# Fitting a minibinder to an arginine-rich face of RlpA

A surface crowded with arginines is an awkward thing to bind. Each offers a charged tip and a greasy stem, but it is flexible and costly to pull out of water. This site mixes such side chains with a few aromatic rings, and much of it lies on loops. The target is RlpA, a probable endolytic peptidoglycan transglycosylase from Candidatus Cloacimonadota, and the binder has 64 residues.

Target sequence: MDSQHNSEPPERMVASYYGGRFHGRKTASGERFDKNALTCAHRSLPFDTILIVTNPKNGKSVTVRVNDRGPFTRGRDVDLSYAAAKEIDMLRAGVIPVDVVVVEPLTEMPSEITLEDTASDSSITIR

Starting binder: KHYKIYVYPNENADEDDIDRILMRGFRNLDGEGPIDIDEKDLELFLSFLKEQFGDKFSYKVIEQ

Here is the predicted structure of the unmutated complex.
């Protein structure tokens, strides 16, 4: 049985990427846009949602975090940071179809990982 | 169907709000053109603008 049984199938989207003039401007989440970070804009996915974005032409993928809203322009679904777009070789094309997997957060974040091994006489069950 | 929507700051916007509001429409600023938006996304966009800017922006929607 594969652990990938819970993965969502990819959704085809239309991707573009931020121009350089956006660098340093506030995103909708309140963060400053950093063209070198692996981030994206999406119309409605919660901030901090993780996406795996694949360029179907070359099979390259990049993992990005949602920190902004948009694009709201017709025919566009996701705007990638410059670094993310570069990683999947889409800079020259500008606008491409991509396959997107939304990575669902796991329900069991390790909340009981003790950083100090020296404090571990009592065992705390990891859930 | 789809719409053209113009978005601009109004008298309630302060300096930081003006820049942020124009950034949301700036793809069209040099052309003075509106955002071209599908009907299915119009309400979502307006809700986003209200959430981000409250009563500090105005807009005009023209059906295509």
């Amino acid at each position: 049985m594969d652990s990938q049984h819970n993965s969502e199938p990819p959704e085809r989207m239309v991707a573009s990427y931020y121009g350089g003039r956006f660098h340093g401007r506030k995103t909708a989440s309140g963060e400053r846009f950093d063209k070198n970070a692996l981030t994206c804009a999406h119309r409605s996915l919660p901030f901090d949602t993780i996406l795996i974005v694949t360029n179907p032409k070359n099979g390259k993928s990049v993992t990005v975090r949602v920190n902004d809203r948009g694009p709201f322009t017709r025919g566009r679904d996701v705007d990638l940071s410059y670094a993310a777009a570069k990683e999947i070789d889409m800079l020259r094309a500008g606008v491409i179809p991509v396959d997107v997997v939304v990575v669902e957060p796991l329900t069991e974040m390790p909340s009981e990982i003790t950083l100090e091994d020296t404090a571990s006489d009592s065992s705390i069950t990891i859930r | 169907k789809h719409y053209k929507i113009y978005v601009y700051p109004n008298e309630n916007a302060d300096e930081d709000d003006i820049d942020r509001i124009l950034m949301r429409g700036f793809r069209n600023l040099d052309g003075e053109g509106p955002i071209d938006i599908d009907e299915k996304d119009l309400e979502l966009f307006l809700s986003f603008l209200k959430e981000q800017f409250g009563d500090k922006f105005s807009y005009k929607v023209i059906e295509q």

All structures and binding outcomes here are computed predictions, with no experiment behind them.

The starting design, our first running best, meets the target mainly through its two helices and its second strand. Each mutant is built on the running best, and its substitutions are kept only if it does better.

## Leu44 to Asp

Leu44, on the binder's second helix, rests against target Arg43. With Asp there, predicted binding gets much worse, and no reliable pose emerges. An acid beside an arginine looks attractive, but this spot probably needs the leucine's nonpolar surface.

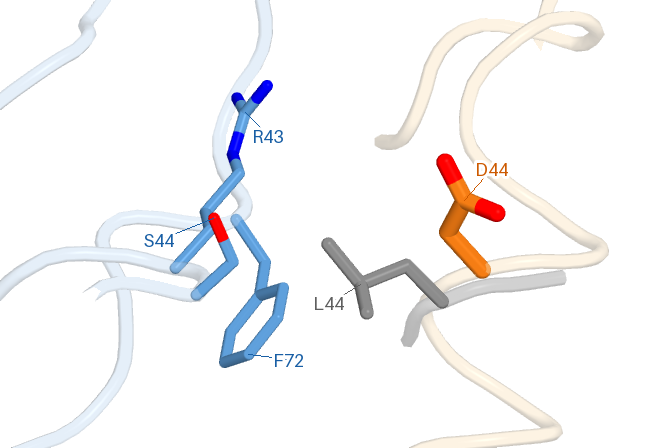
Leu44 to Asp near target Arg43 and Phe72, with the old side chain gray, the new one orange and target residues blue. The close-ups each come from a single predicted structure, whose polar contacts are dashed; some don't hold up in repeat predictions, and the text doesn't count them.

## Ile37 to Gln and Gln52 to Ile

Binder Ile37 touches target Phe72, while Gln52 lies against target Ala28 and hydrogen-bonds to its backbone. Once both substitutions are made, the modelled interaction is severely undermined. The binder cannot be placed with confidence, and either the added polarity beside Phe72 or the missing hydrogen-bonding group could be responsible.

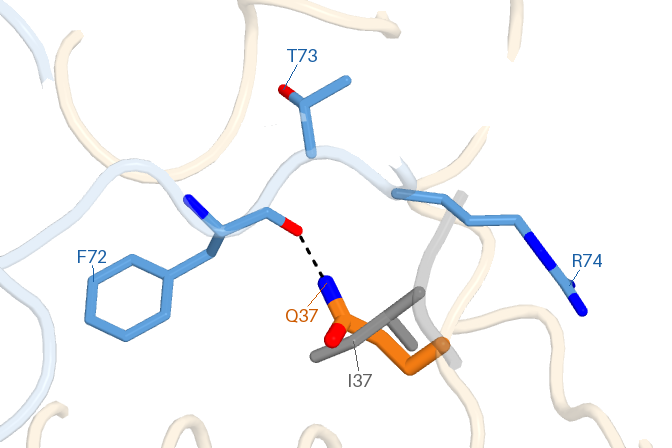
Ile37 to Gln beside target Phe72, Thr73 and Arg74.

## Asp36 to Pro and Ile37 to Val

Binder Asp36 holds target Arg74 through a salt bridge and a backbone-to-backbone hydrogen bond, next to Ile37 on target Phe72. Per the model, this pair greatly impairs recognition. No convincing complex forms. Proline lacks an amide hydrogen and may disrupt the backbone pairing, though the smaller valine could contribute.

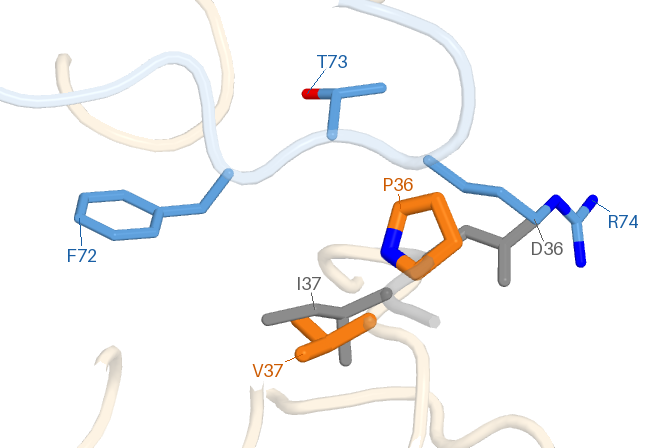
Asp36 to Pro and Ile37 to Val, with target Phe72, Thr73 and Arg74.

## Arg24 to Tyr

Arg24, on the binder's first helix, forms a salt bridge with target Asp68 and a hydrogen bond to the backbone of target Arg69. Against the running best, Tyr wins by a wide margin on predicted binding, and it is carried forward.

Tyr24 lies against Asp68 and hydrogen-bonds both to it and to the target's Ala28 backbone. Nearby, binder Arg20 gains a hydrogen bond to the backbone of target Lys26, despite their like charges, and binder Asp19 settles against target Arg25. The ring probably supplies packing and polar contacts while removing a positive charge from beside a basic surface.

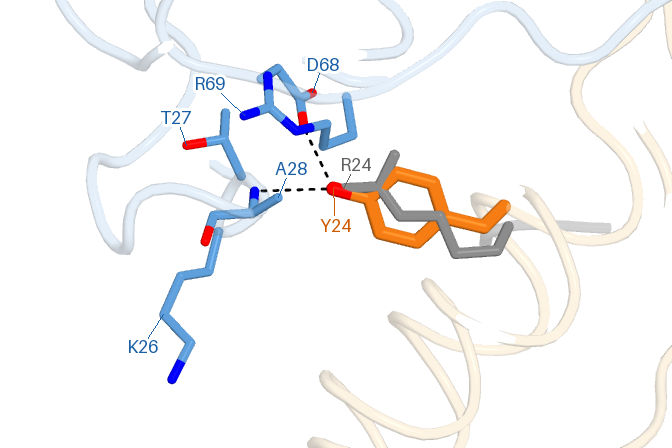
Arg24 to Tyr among target Ala28, Asp68 and Arg69.

## Leu29 to Asp and Phe45 to Ala

Binder Leu29, in a loop, only grazes target Arg76 and Val95, while Phe45 meets target Phe72. When it comes to this pair, predicted binding gets much worse. Asp29 finds no lasting partner, and although Ala45 still reaches Phe72, binder Leu44 loses its contact with that ring. Removing a phenyl group may loosen the hydrophobic cluster, but the two effects cannot be separated.

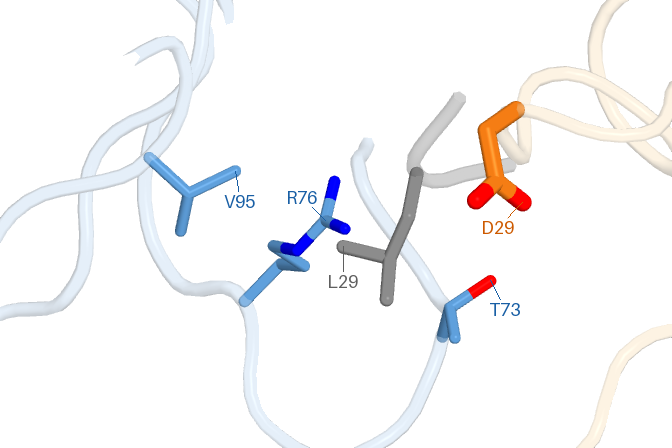
Leu29 to Asp, with target Thr73, Arg76 and Val95.

## Asp38 to Lys

Asp38, on the binder's second strand, lies along target Arg74 and pairs with its charge. Once it becomes Lys, the computed interaction is weakened. Lys38 still touches Arg74, and binder Asp41 regains packing against target Arg43, but the salt bridge is gone. Setting a positive charge beside the arginine is the likely cost.

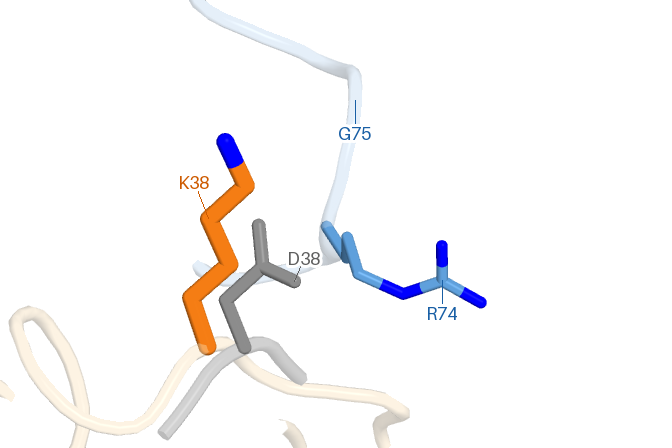
Asp38 to Lys beside target Arg74 and Gly75.

## Ile35 to Pro and Leu44 to Lys

Binder Ile35 contacts target Thr73, and Leu44 sits against target Arg43 and Phe72. Per the model, these substitutions badly impair recognition, leaving no trustworthy pose. Lysine, like aspartate earlier, puts a charge where nonpolar packing seems preferred, although proline may also distort the binder's loop.

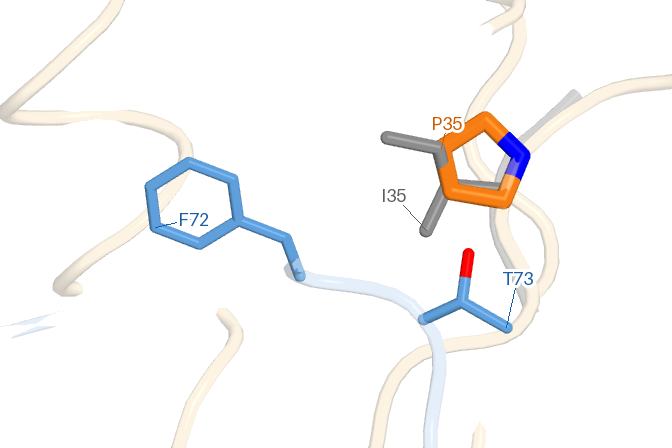
Ile35 to Pro next to target Phe72 and Thr73.

## Arg20 to Glu and Leu44 to Phe

Binder Arg20 runs alongside target Lys26 and bonds to its backbone, while Leu44 touches target Arg43 and Phe72. Against the running best, this mutant loses heavily on predicted binding. Both new side chains keep their packing partners, but the hydrogen bond to Lys26 disappears, as does the one from binder Gln52 to target Ala28. Glutamate cannot donate to a backbone carbonyl, and the bulkier Phe44 may nudge the second helix; either could explain the loss.

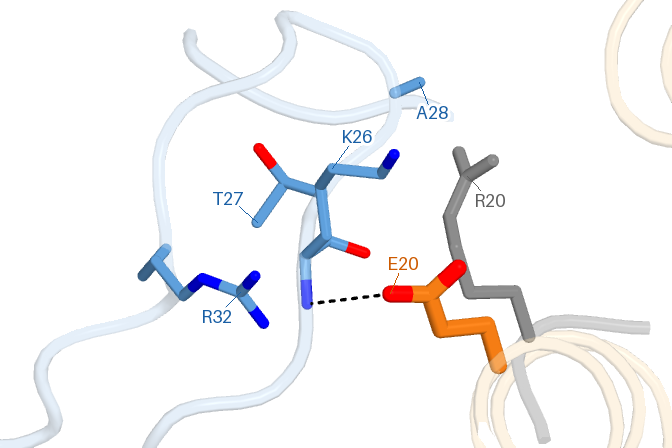
Arg20 to Glu, with target Lys26, Ala28 and Arg32.

## Asp36 to Glu and Lys40 to Tyr

Binder Asp36 lies against target Arg74 and pairs with its backbone, whereas Lys40 has no persistent partner. With these two substitutions, predicted binding gets worse. Glu36 keeps the same contacts, Tyr40 engages nothing steadily, and binder Asp41 gains packing against target Arg43. The contacts do not explain the decline.

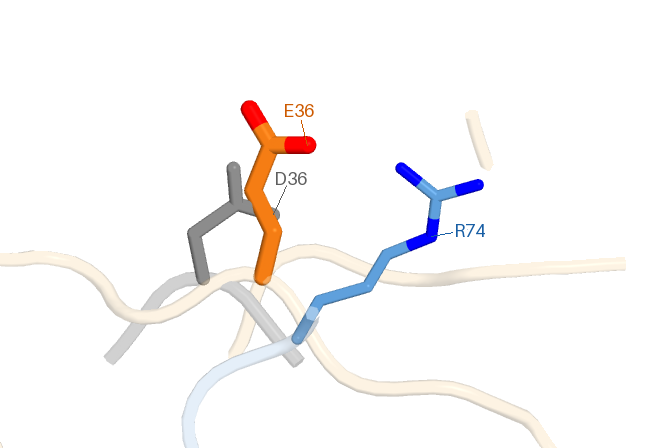
Asp36 to Glu beside target Arg74.

## Asp19 to Phe and Met23 to Tyr

On the binder's first helix, Asp19 touches and salt-bridges target Arg25, and Met23 contacts target Phe22 and Arg25. Once both substitutions are made, the modelled interaction is strengthened, and this mutant becomes the running best.

Phe19 spreads across target Arg21, Phe22 and Arg25, while Tyr23 meets target Tyr18 and Phe22. Binder Asp16 takes over the salt bridge to Arg25. Together the rings probably bury more surface without leaving that arginine unpaired.

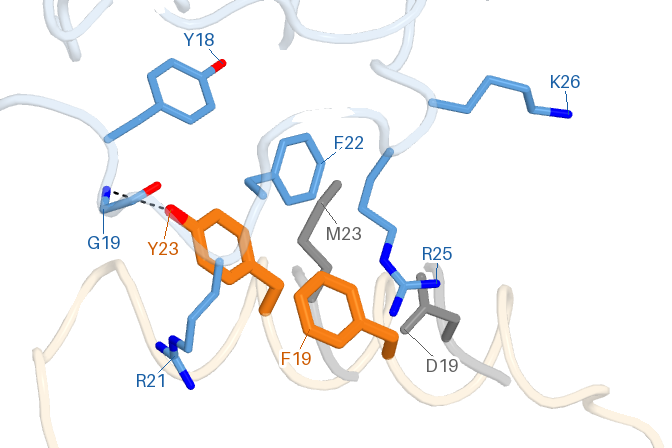
Asp19 to Phe and Met23 to Tyr, with target Tyr18, Arg21, Phe22 and Arg25.

## Arg20 to Ile

Binder Arg20 still hydrogen-bonds to the backbone of target Lys26, close to that lysine's positive charge. Per the model, Ile sharply impairs recognition. It only brushes Lys26, and the binder shifts: Tyr23 leaves target Tyr18, and Tyr24 loses its bond to target Ala28 and its packing against target Asp68. Arg20 seems to anchor the helix, which would outweigh the repulsion and also fit the earlier glutamate result.

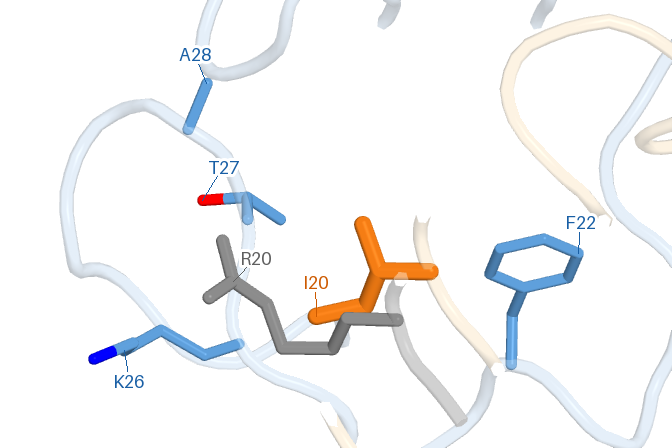
Arg20 to Ile near target Phe22, Lys26 and Ala28.

## Phe19 to Leu

Binder Phe19 covers target Arg21, Phe22 and Arg25. Against the running best, Leu is expected to lose by a large margin on binding. It reaches only Arg25. Hydrophobicity alone is apparently insufficient here, and the ring's breadth probably matters.

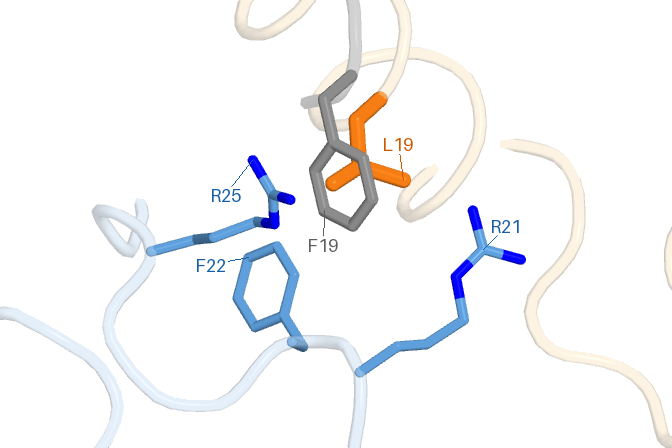
Phe19 to Leu against target Arg21, Phe22 and Arg25.

## Asp38 to Trp

Binder Asp38 makes both a packing contact and a salt bridge with target Arg74. When it comes to Trp, predicted binding stays about where it was, so Asp is retained. Trp38 lies against Arg74, and binder Ile35 picks up target Thr73. Packing may compensate for the salt bridge, which suggests that lysine's problem here is its charge.

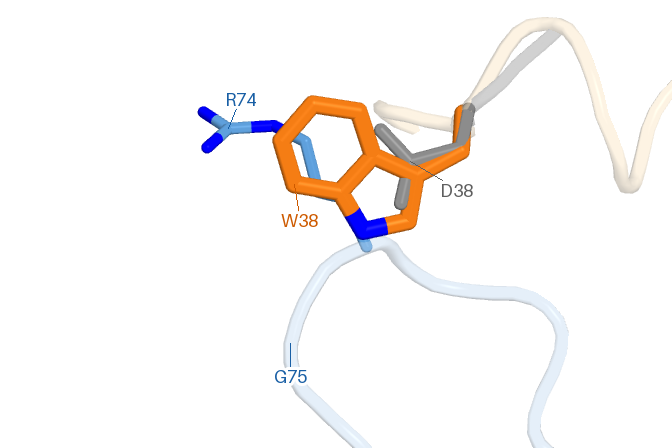
Asp38 to Trp beside target Arg74 and Gly75.

## Asp16 to Glu and Asp30 to Glu

Binder Asp16 pairs with target Arg25, while Asp30, in a loop, makes no stable target contact. Once both are lengthened, the computed interaction is strengthened, and both are carried forward. Glu16 trades Arg25 for a salt bridge to target Arg32 and a hydrogen bond to the target's Lys26 backbone; Glu30 remains unengaged. The extra reach at position 16 is a plausible cause, but neither substitution is tested alone.

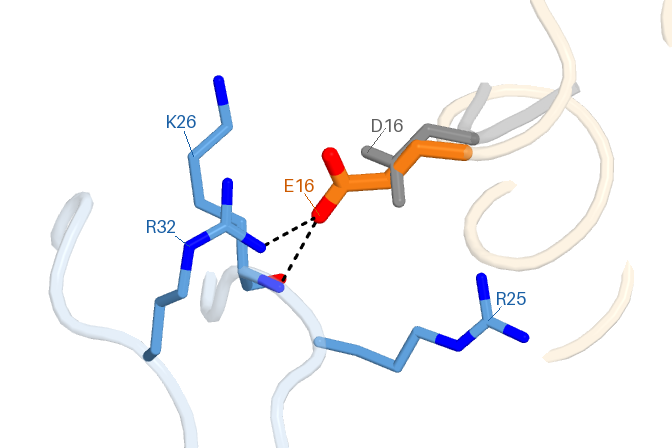
Asp16 to Glu among target Arg25, Lys26 and Arg32.

## Phe19 to Asp and Ile35 to Phe

Binder Phe19 spans target Arg21, Phe22 and Arg25, and Ile35 now touches target Phe72. Per the model, this pair strongly impairs recognition. Asp19 recovers the Arg25 salt bridge but gives up Arg21 and Phe22. Phe35 adds target Thr73 and binder Tyr23 adds Arg25, yet binder Glu16 loses its bond to target Lys26, and binder Asp36 its salt bridge to target Arg74. Given the leucine result, losing the ring at 19 is probably part of the damage.

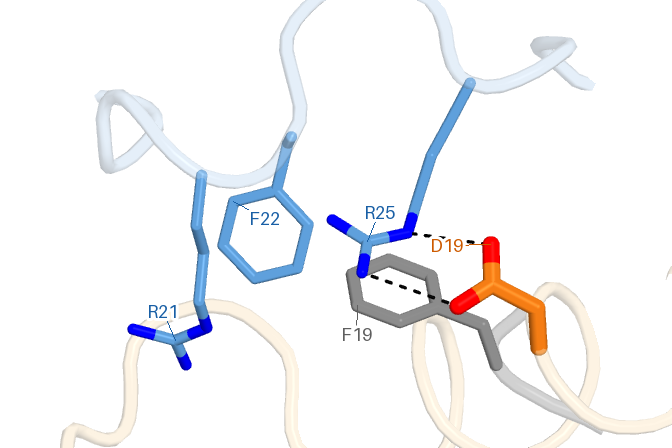
Phe19 to Asp, with target Arg21, Phe22 and Arg25.

## Leu29 to Gln and Phe48 to Tyr

Binder Leu29 now leans on target Arg76, and Phe48 nestles among target Ala28, Arg69 and Phe72. Against the running best, this mutant falls far behind on predicted binding.

Gln29 moves to target Arg21, and Tyr48 loses Ala28. Binder Tyr24 trades its Ala28 hydrogen bond for contacts with Arg69 and Phe72, binder Tyr23 leaves target Tyr18, and the binder's Gly25 backbone bonds to target Thr73. The added hydroxyl may fit poorly, or the altered loop may drive the rearrangement.

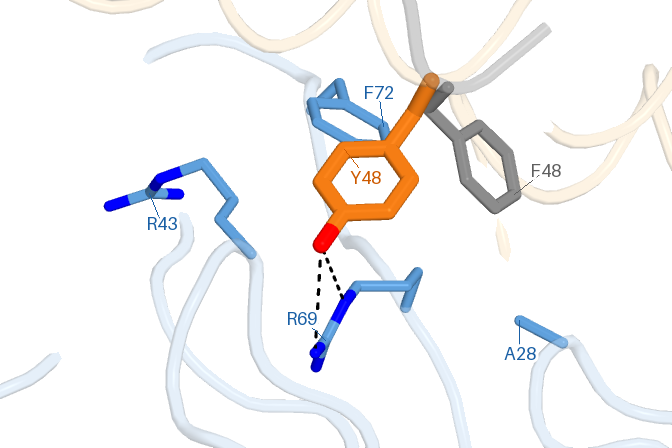
Phe48 to Tyr among target Ala28, Arg43, Arg69 and Phe72.

## The resulting design

The overall best carries Asp16 to Glu, Asp19 to Phe, Met23 to Tyr, Arg24 to Tyr and Asp30 to Glu. It is predicted to bind far better than the starting design, with a confidently modelled interface.

Final binder: KHYKIYVYPNENADEEDIFRILYYGFRNLEGEGPIDIDEKDLELFLSFLKEQFGDKFSYKVIEQ

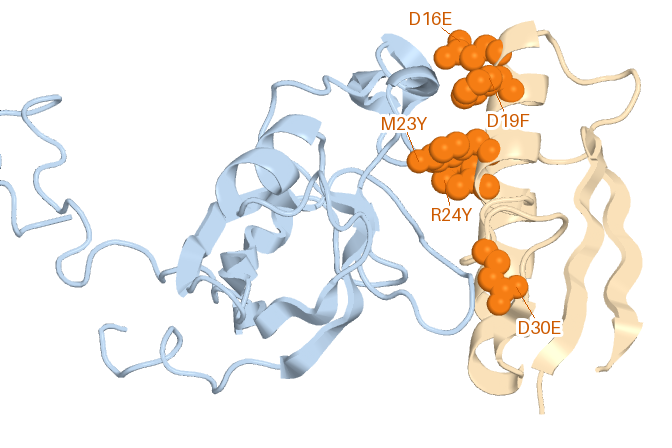
The final complex, with the target pale blue, the binder pale orange and side chains that differ from the start as orange spheres.

## What this target wants from a binder

On the binder's first helix, the predictions favor aromatic rings backed by polar anchors. Phe19 and Tyr23 cover the patch around target Phe22, and Tyr24 links target Asp68 to the Ala28 backbone. Position 20 appears to need a long hydrogen-bond donor such as arginine, even beside a lysine, while glutamate at 16 reaches target Arg32.

Around target Phe72, they favor keeping the binder's nonpolar cluster of Ile35, Leu44, Phe45 and Phe48, with Gln52 bonded to target Ala28, although only Leu44 is probed alone. Along target Arg74, they favor Asp36 with its backbone pairing intact, and accept either Asp or Trp at 38.

The modelled outcomes argue against a charge at 44, a positive charge at 38, a smaller side chain at 19 and, less certainly, proline at 35 or 36. Basic as this surface is, adding acids does not by itself improve predicted binding: its arginines also serve as packing surfaces, and a salt bridge can be worth trading for a well-placed ring.